# Mutating a minibinder against muconolactone delta-isomerase

The target is bacterial muconolactone delta-isomerase.

Target sequence: MGRMKVITFDRFKPGVTLETITPYLPEEVANVWRLWKAGIVRENYARADEPGVVIVFEVDSVEEARRYVADFPLTKKGFLEWTYVPVTAPLPLEALMDPSVDVAEPYDRTA

Starting binder sequence: MTLEEKLAKMARMMADMDKGFQEFLKNSPDLSEEEKADLQAFLEEFMKQVARWFLAEIARQEAEAQ

Predicted structure:
Amino acid sequence: MGRMKVITFDRFKPGVTLETITPYLPEEVANVWRLWKAGIVRENYARADEPGVVIVFEVDSVEEARRYVADFPLTKKGFLEWTYVPVTAPLPLEALMDPSVDVAEPYDRTA
Amino acid sequence: MTLEEKLAKMARMMADMDKGFQEFLKNSPDLSEEEKADLQAFLEEFMKQVARWFLAEIARQEAEAQ
Repeated sequence: MGRMKVITFDRFKPGVTLETITPYLPEEVANVWRLWKAGIVRENYARADEPGVVIVFEVDSVEEARRYVADFPLTKKGFLEWTYVPVTAPLPLEALMDPSVDVAEPYDRTA
Repeated sequence: MTLEEKLAKMARMMADMDKGFQEFLKNSPDLSEEEKADLQAFLEEFMKQVARWFLAEIARQEAEAQ
């Protein structure tokens, strides 16, 4: 079974505020960084629309991503709702949307 | 709570969070000096985002108090 990407994002449960979560952020962020170093987290973003993060896991299954997230301090405290979106290969238009594609060079779909 | 008091509380919470990270780095003997520098840079960028979230929340509270 090959590795897959799981896109995850969270939001605060009702009644949770930035003040609620701030004491736990040092350990929370360190846990995400550790997973990044291990190659398990590939991308980590802060949400611009509301407090929260987007984490892209490289794992064998959604269940594996859930296990990592379950170990996060904020999840253990019950402060967050998490959404998991397992994804597959990008659509065939990837080469046309790649800013590195040089229009002077032939495009070869077999490459 | 006045705007000034909210901003002061934000500053204290941000300082406490940074102190927690510095303690984490100090208590992480398995990390090389290069890894600690990398984590410190990661944290600094994240701290800027936390400040933006606090400021947005304070602004919402001020608007609702109108």

Every structure and binding change described here is a computational prediction, not an experimental observation.

## Gln49Phe

What does Gln49Phe do to binding, compared with the template (the best design so far, here the starting binder)?

Prediction: Binding is essentially unaltered.

Gln49, in the binder's second helix, rests against target Ala46, and phenylalanine does the same. The aromatic ring finds no new partner, while binder Phe21 loses contact with target Val29. The template keeps Gln49.

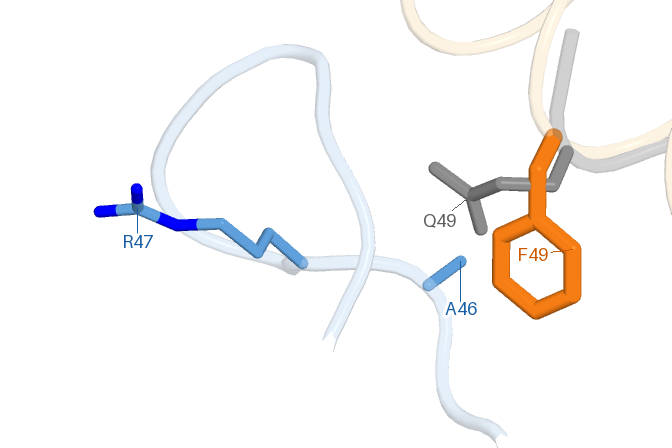
Gln49Phe beside target Ala46 and Arg47, with the old side chain in gray, the new one in orange and target residues in blue. The close-ups each come from a single predicted structure, whose polar contacts are dashed; the discussion ignores those that don't recur across predictions.

## Phe42Tyr

Is the Phe42Tyr mutant worse at binding than the template?

Prediction: No, it is expected to bind far better.

In the second helix, Phe42 lies against target Val29 and Trp33. Tyrosine instead hydrogen bonds to target Asn44. Binder Phe46 gains contact with target Ala46, and binder Trp53 with target Glu50, although binder Asp38 loses its hydrogen bond to target Trp33. The added hydroxyl may help seat the helix in this template, but its effect cannot be separated from the surrounding shifts. Phe42Tyr is carried forward.

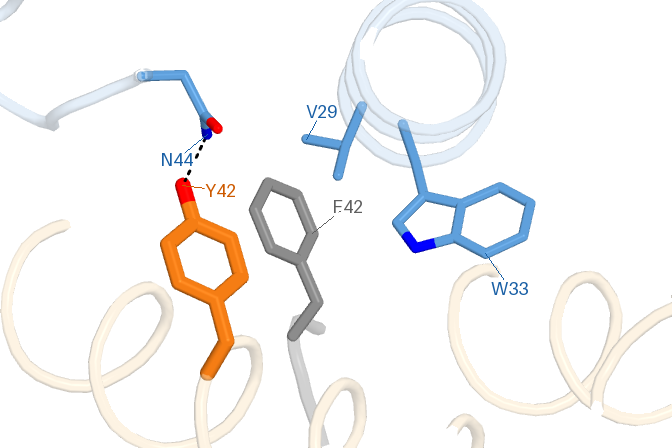
Phe42Tyr with target Val29, Trp33 and Asn44.

## Phe24Ile

If Phe24Ile is the only difference from the template, does binding remain the same?

Prediction: Yes, it remains about the same.

Phe24, in the first helix, touches target Ala30 and Arg34, whereas isoleucine meets target Pro26. Among other shifts, binder Asp30 gains a salt bridge to target Arg34, and binder Trp53 loses a hydrogen bond to the backbone of target Glu50. Gains and losses appear to cancel, and Phe24 stays.

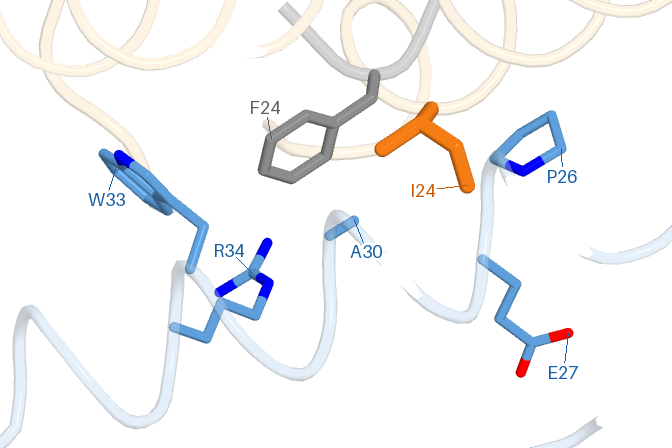
Phe24Ile among target Pro26, Ala30 and Arg34.

## Met13His and Phe21Tyr

Do Met13His and Phe21Tyr make the binder stick better to the target?

Prediction: No, they make modelled binding worse.

Both sit in the first helix. Met13 touches target Glu19 and Thr22, but histidine keeps only Glu19. Tyr21, like the phenylalanine, covers target Leu25, Pro26 and Val29, a nonpolar patch that may suit a hydroxyl poorly. The salt bridge from binder Lys9 to target Glu19 also disappears. Either mutation could be responsible, and neither is kept.

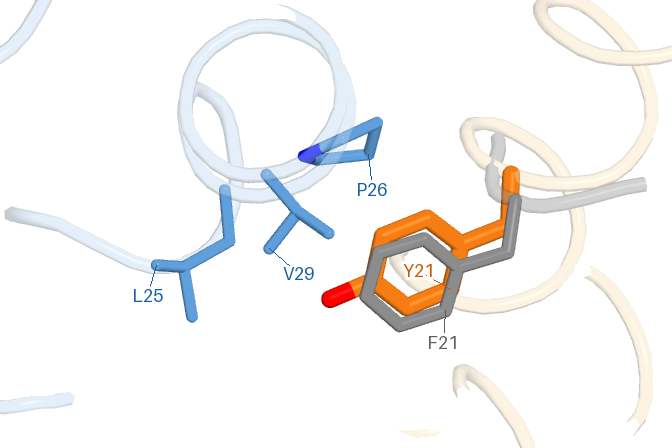
Phe21Tyr against target Leu25, Pro26 and Val29.

## Leu43Tyr and Gln49Pro

Do Leu43Tyr and Gln49Pro disrupt the binder's association with the target?

Prediction: No, association is promoted.

In the second helix, Leu43 only grazes target Val29, while the larger tyrosine settles against it. Pro49 retains glutamine's contact with target Ala46. Binder Asp38 now hydrogen bonds to target Trp33 and replaces binder Glu35 in a salt bridge with target Lys37. Proline usually strains a helix, so it may alter the fit here, but neither mutation can take sole credit. Both join the template.

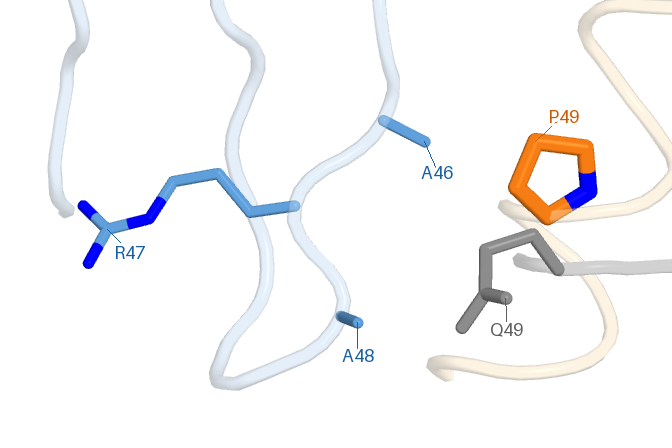
Gln49Pro near target Ala46, Arg47 and Ala48.

## Pro49Tyr and Trp53Tyr

What is the binding consequence of Pro49Tyr with Trp53Tyr?

Prediction: Binding is greatly reduced.

Binder position 49 touches target Ala46 either way. One helical turn along, Trp53 contacts target Leu18, Ala46, Pro51 and Gly52 and hydrogen bonds to the backbone of target Arg47. Tyr53 retains only Leu18 and Pro51. Losing the broad indole ring and its hydrogen bond is a plausible cause, though Pro49Tyr may contribute. The template is unchanged.

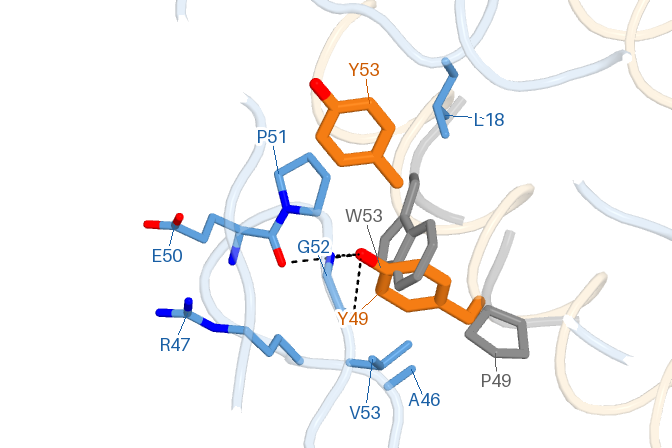
Trp53Tyr and Pro49Tyr with target Leu18, Ala46, Arg47, Pro51 and Gly52.

## Glu35Tyr and Leu39Ser

Is the mutant carrying Glu35Tyr and Leu39Ser a worse binder than the template?

Prediction: Yes, it is computed to be far worse.

In the template's second helix, Glu35 and Leu39 both lean on target Trp33, and Leu39 also meets target Ala30. The mutant cannot be placed reliably on the target, so its contacts are unknown. Small, polar serine probably covers this surface poorly, but the tyrosine could also matter. Both mutations are dropped.

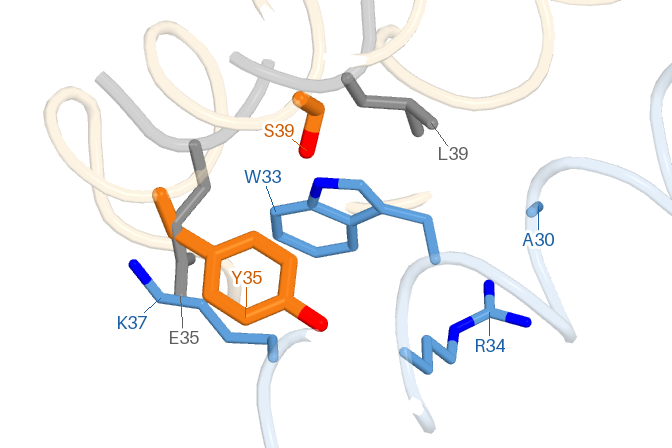
Glu35Tyr and Leu39Ser with target Ala30, Trp33, Arg34 and Lys37.

## Tyr42Phe

With Tyr42Phe as the sole change, does binding stay the same?

Prediction: Yes, it stays roughly level.

Binder Tyr42 now contacts target Val29, Trp33 and Trp36 as well as hydrogen bonding to Asn44. Phenylalanine gives up that bond, keeps the ring contacts and adds target Val32. Despite the earlier large predicted gain, the hydroxyl seems dispensable once Tyr43 and Pro49 are in the binder: a mutation's value can depend on its background. The template retains Tyr42.

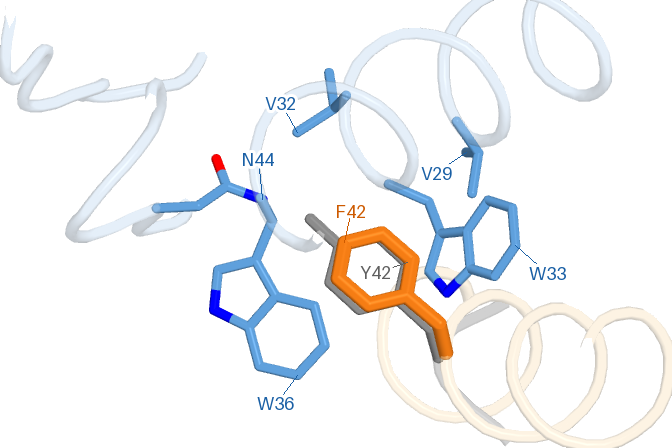
Tyr42Phe among target Val29, Val32, Trp33, Trp36 and Asn44.

## Lys9Arg

Does Lys9Arg help the binder hold on to the target?

Prediction: No, modelled binding stays roughly where it is.

Lys9, in the first helix, forms a salt bridge with target Glu19, and arginine preserves it. Either positive side chain appears to serve. A new contact between binder Phe24 and target Glu27 brings no evident benefit, and Lys9 stays.

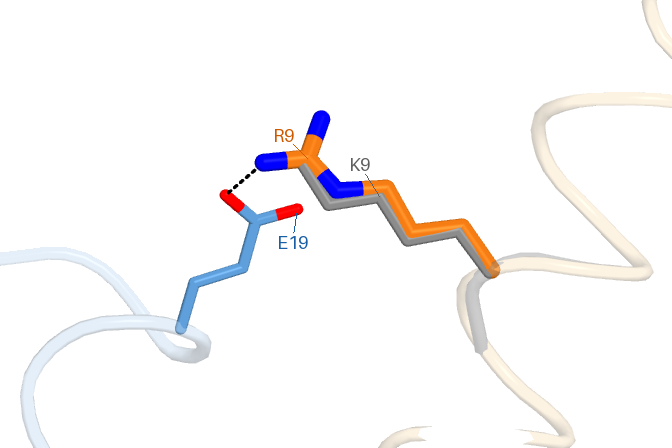
Lys9Arg beside target Glu19.

## Glu35Val

Does Glu35Val disrupt association with the target?

Prediction: Yes, association is weakened.

Valine touches target Trp33 as glutamate does, but Leu31, in the binder's loop, loses its contact with that ring. Valine branches close to the backbone and is less comfortable in a helix, so it may disturb the region where the loop joins the second helix. The mutation is not kept.

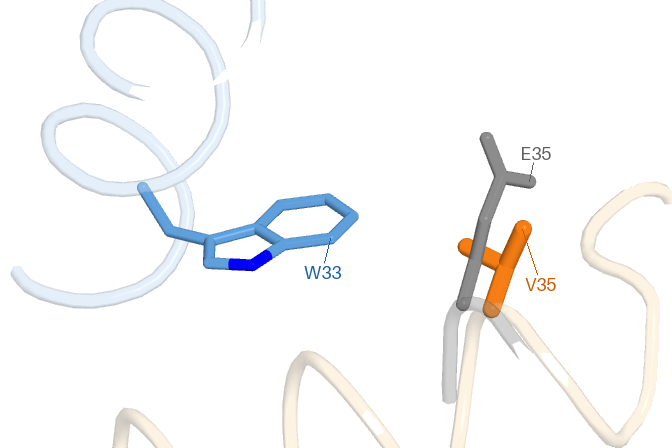
Glu35Val next to target Trp33.

## Leu39Phe

How does Leu39Phe affect binding?

Prediction: Binding is sharply reduced.

Phenylalanine keeps leucine's contacts with target Ala30 and Trp33 and also reaches Val29. However, binder Phe21 comes away from target Pro26, and binder Asp38 no longer rests against target Trp33. The ring may be too bulky for a space that leucine already fills, gaining a contact at the expense of the wider fit. Leu39 stays.

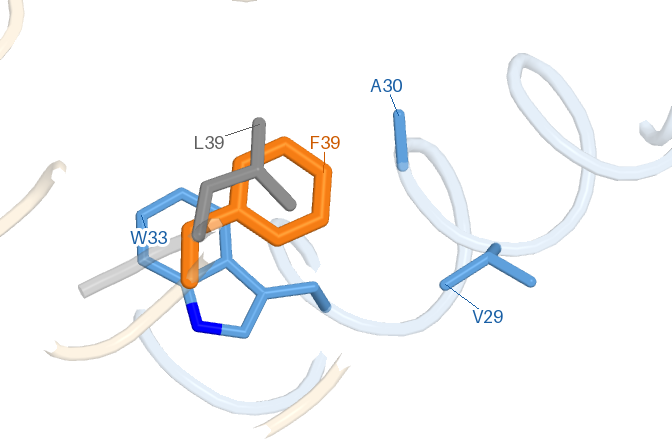
Leu39Phe against target Val29, Ala30 and Trp33.

## Glu35Asp

Does the Glu35Asp mutant bind less well than the template?

Prediction: No, the two are comparable.

Aspartate is shorter than glutamate but preserves both the negative charge and the contact with target Trp33. Set beside Glu35Val, this suggests that a polar, acidic character matters more here than exact length. The template keeps Glu35.

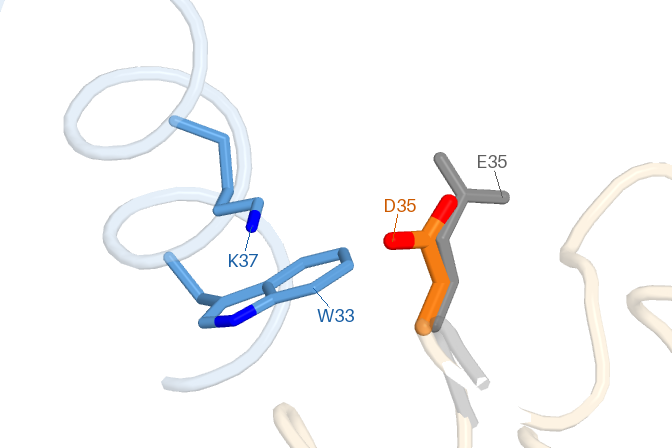
Glu35Asp with target Trp33 and Lys37.

## Phe54Val and Glu57Arg

If only Phe54Val and Glu57Arg distinguish a mutant from the template, does binding remain the same?

Prediction: No, it decreases greatly.

Late in the second helix, Phe54 lies against target Leu18, which the smaller valine scarcely reaches. Glu57 only brushes Leu18, while arginine forms a salt bridge with target Glu19. Binder Met17 and Val50 also lose their contacts with target Pro26 and Leu25, respectively. Lost nonpolar packing may outweigh the new charge pair, though replacing Glu57 could itself be costly. Neither mutation is kept.

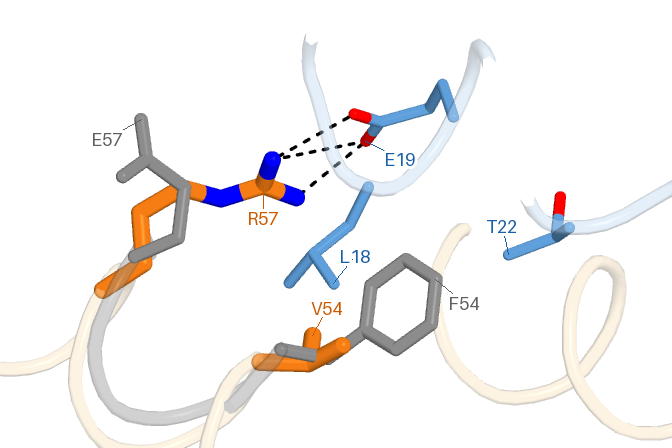
Phe54Val and Glu57Arg near target Leu18, Glu19 and Thr22.

## Glu57Tyr

Does Glu57Tyr make the binder stick better?

Prediction: No, it makes computed binding far worse.

Tyrosine, like glutamate, makes only glancing contact with target Leu18, so the contacts do not explain this result. It does caution against blaming the previous mutant's outcome on Phe54Val alone. Glu57 stays.

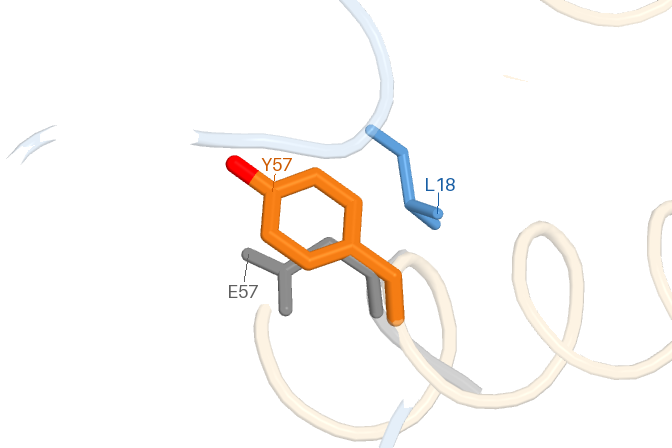
Glu57Tyr beside target Leu18.

## Met13Lys and Gly20Ile

Do Met13Lys and Gly20Ile interfere with association?

Prediction: No, association is largely unaffected.

In the first helix, Lys13 rests against target Glu19 as methionine does, without forming a salt bridge. Gly20 hardly meets target Pro26, whereas isoleucine contacts both Pro23 and Pro26. Binder Tyr43 also gains target Pro26, and binder Phe46 gains target Leu25. The extra contacts bring no clear predicted advantage, and the template stands.

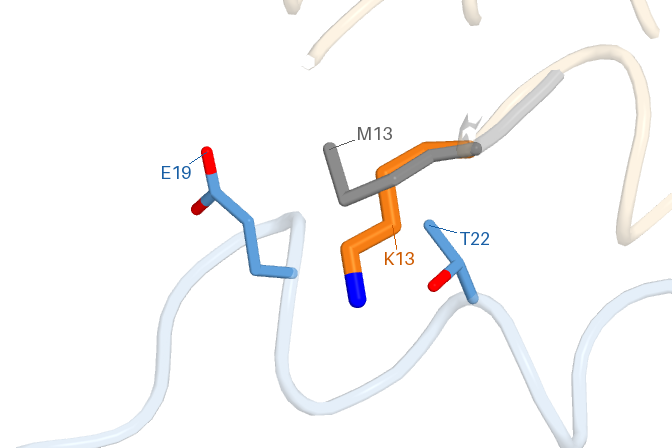
Met13Lys with target Glu19 and Thr22.

## Phe21Tyr

What does Phe21Tyr on its own mean for binding?

Prediction: Binding is reduced.

Both rings lie against target Pro26. Binder Phe46 gains contact with target Leu25, but binder Tyr43 loses target Val29. The only chemical difference is a hydroxyl, which finds no hydrogen-bond partner on the target and may be costly to bury. This agrees with the earlier mutant that pairs Phe21Tyr with Met13His. Phe21 stays.

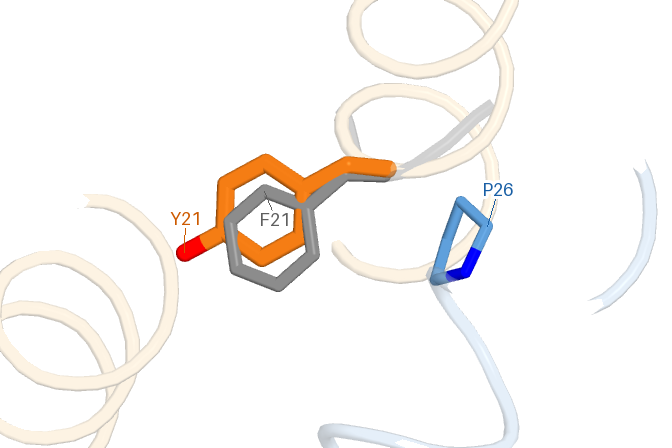
Phe21Tyr against target Pro26.

## Phe24Arg and Leu39Trp

Is the mutant with Phe24Arg and Leu39Trp worse at binding than the template?

Prediction: Yes, it is expected to be much worse.

Binder Phe24 and Leu39 both touch target Ala30, and Leu39 also meets target Trp33. No dependable arrangement of the mutant complex emerges, so any explanation is tentative. Tryptophan may crowd position 39, as phenylalanine seems to, while arginine brings a charge to a nonpolar contact. Neither is carried forward.

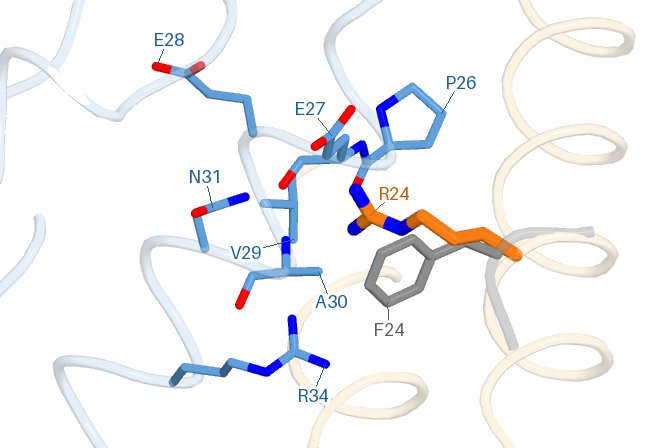
Phe24Arg, with the mutant laid onto the template's pose, near target Pro26, Glu27, Ala30 and Arg34.

## Phe46Ala

If Phe46Ala is the only change, does binding hold steady?

Prediction: No, it increases.

In the binder's second helix, Phe46 contacts target Val29 and Val53, and alanine keeps only Val29. The contacts alone do not explain the gain. A small, helix-favoring residue may relieve crowding and let its neighbors sit more comfortably. Phe46Ala joins the template.

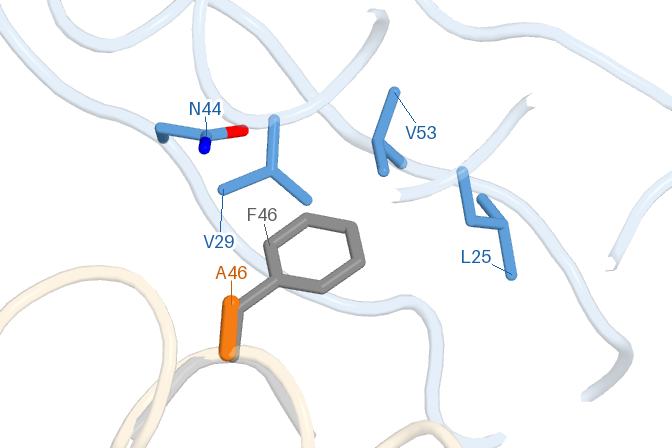
Phe46Ala among target Leu25, Val29, Asn44 and Val53.

## Phe42Tyr, Leu43Tyr, Phe46Ala and Gln49Pro together

The best design overall carries these four mutations. It is predicted to bind far better than the starting binder, and its interface is modelled with confidence.

Final binder sequence: MTLEEKLAKMARMMADMDKGFQEFLKNSPDLSEEEKADLQAYYEEAMKPVARWFLAEIARQEAEAQ

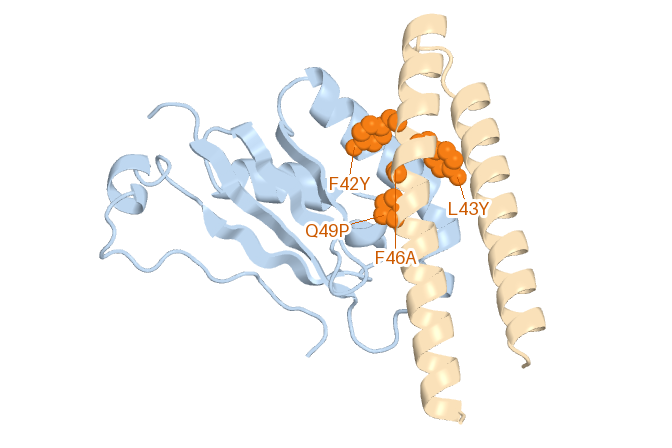
The whole final complex, with the target in pale blue, the binder in pale orange and the side chains that differ from the start as orange spheres.

## What this target wants from a binder

The predictions favor a largely nonpolar face against the target helix bearing Pro26, Val29, Ala30 and Trp33. On the binder, that means phenylalanine at 21, leucine at 39, an aromatic ring at 42 and a small alanine at 46, with Tyr43 and Pro49 favored as a pair. Binder Trp53 and Phe54 cover target Leu18, and Trp53 also bonds to the backbone of target Arg47. Both large rings seem worth keeping, although neither is varied alone.

Among polar positions, the favored binder has a positive residue at 9 facing target Glu19, Asp38 facing target Trp33 and Lys37, an acidic residue at 35 and glutamate at 57. Binder positions 13, 20 and 24 tolerate some change.

The predictions argue against a hydroxyl at binder position 21, valine at 35, bulky rings at 39 and tyrosine at 57. They favor side chains that fit the space available over those that merely add contacts.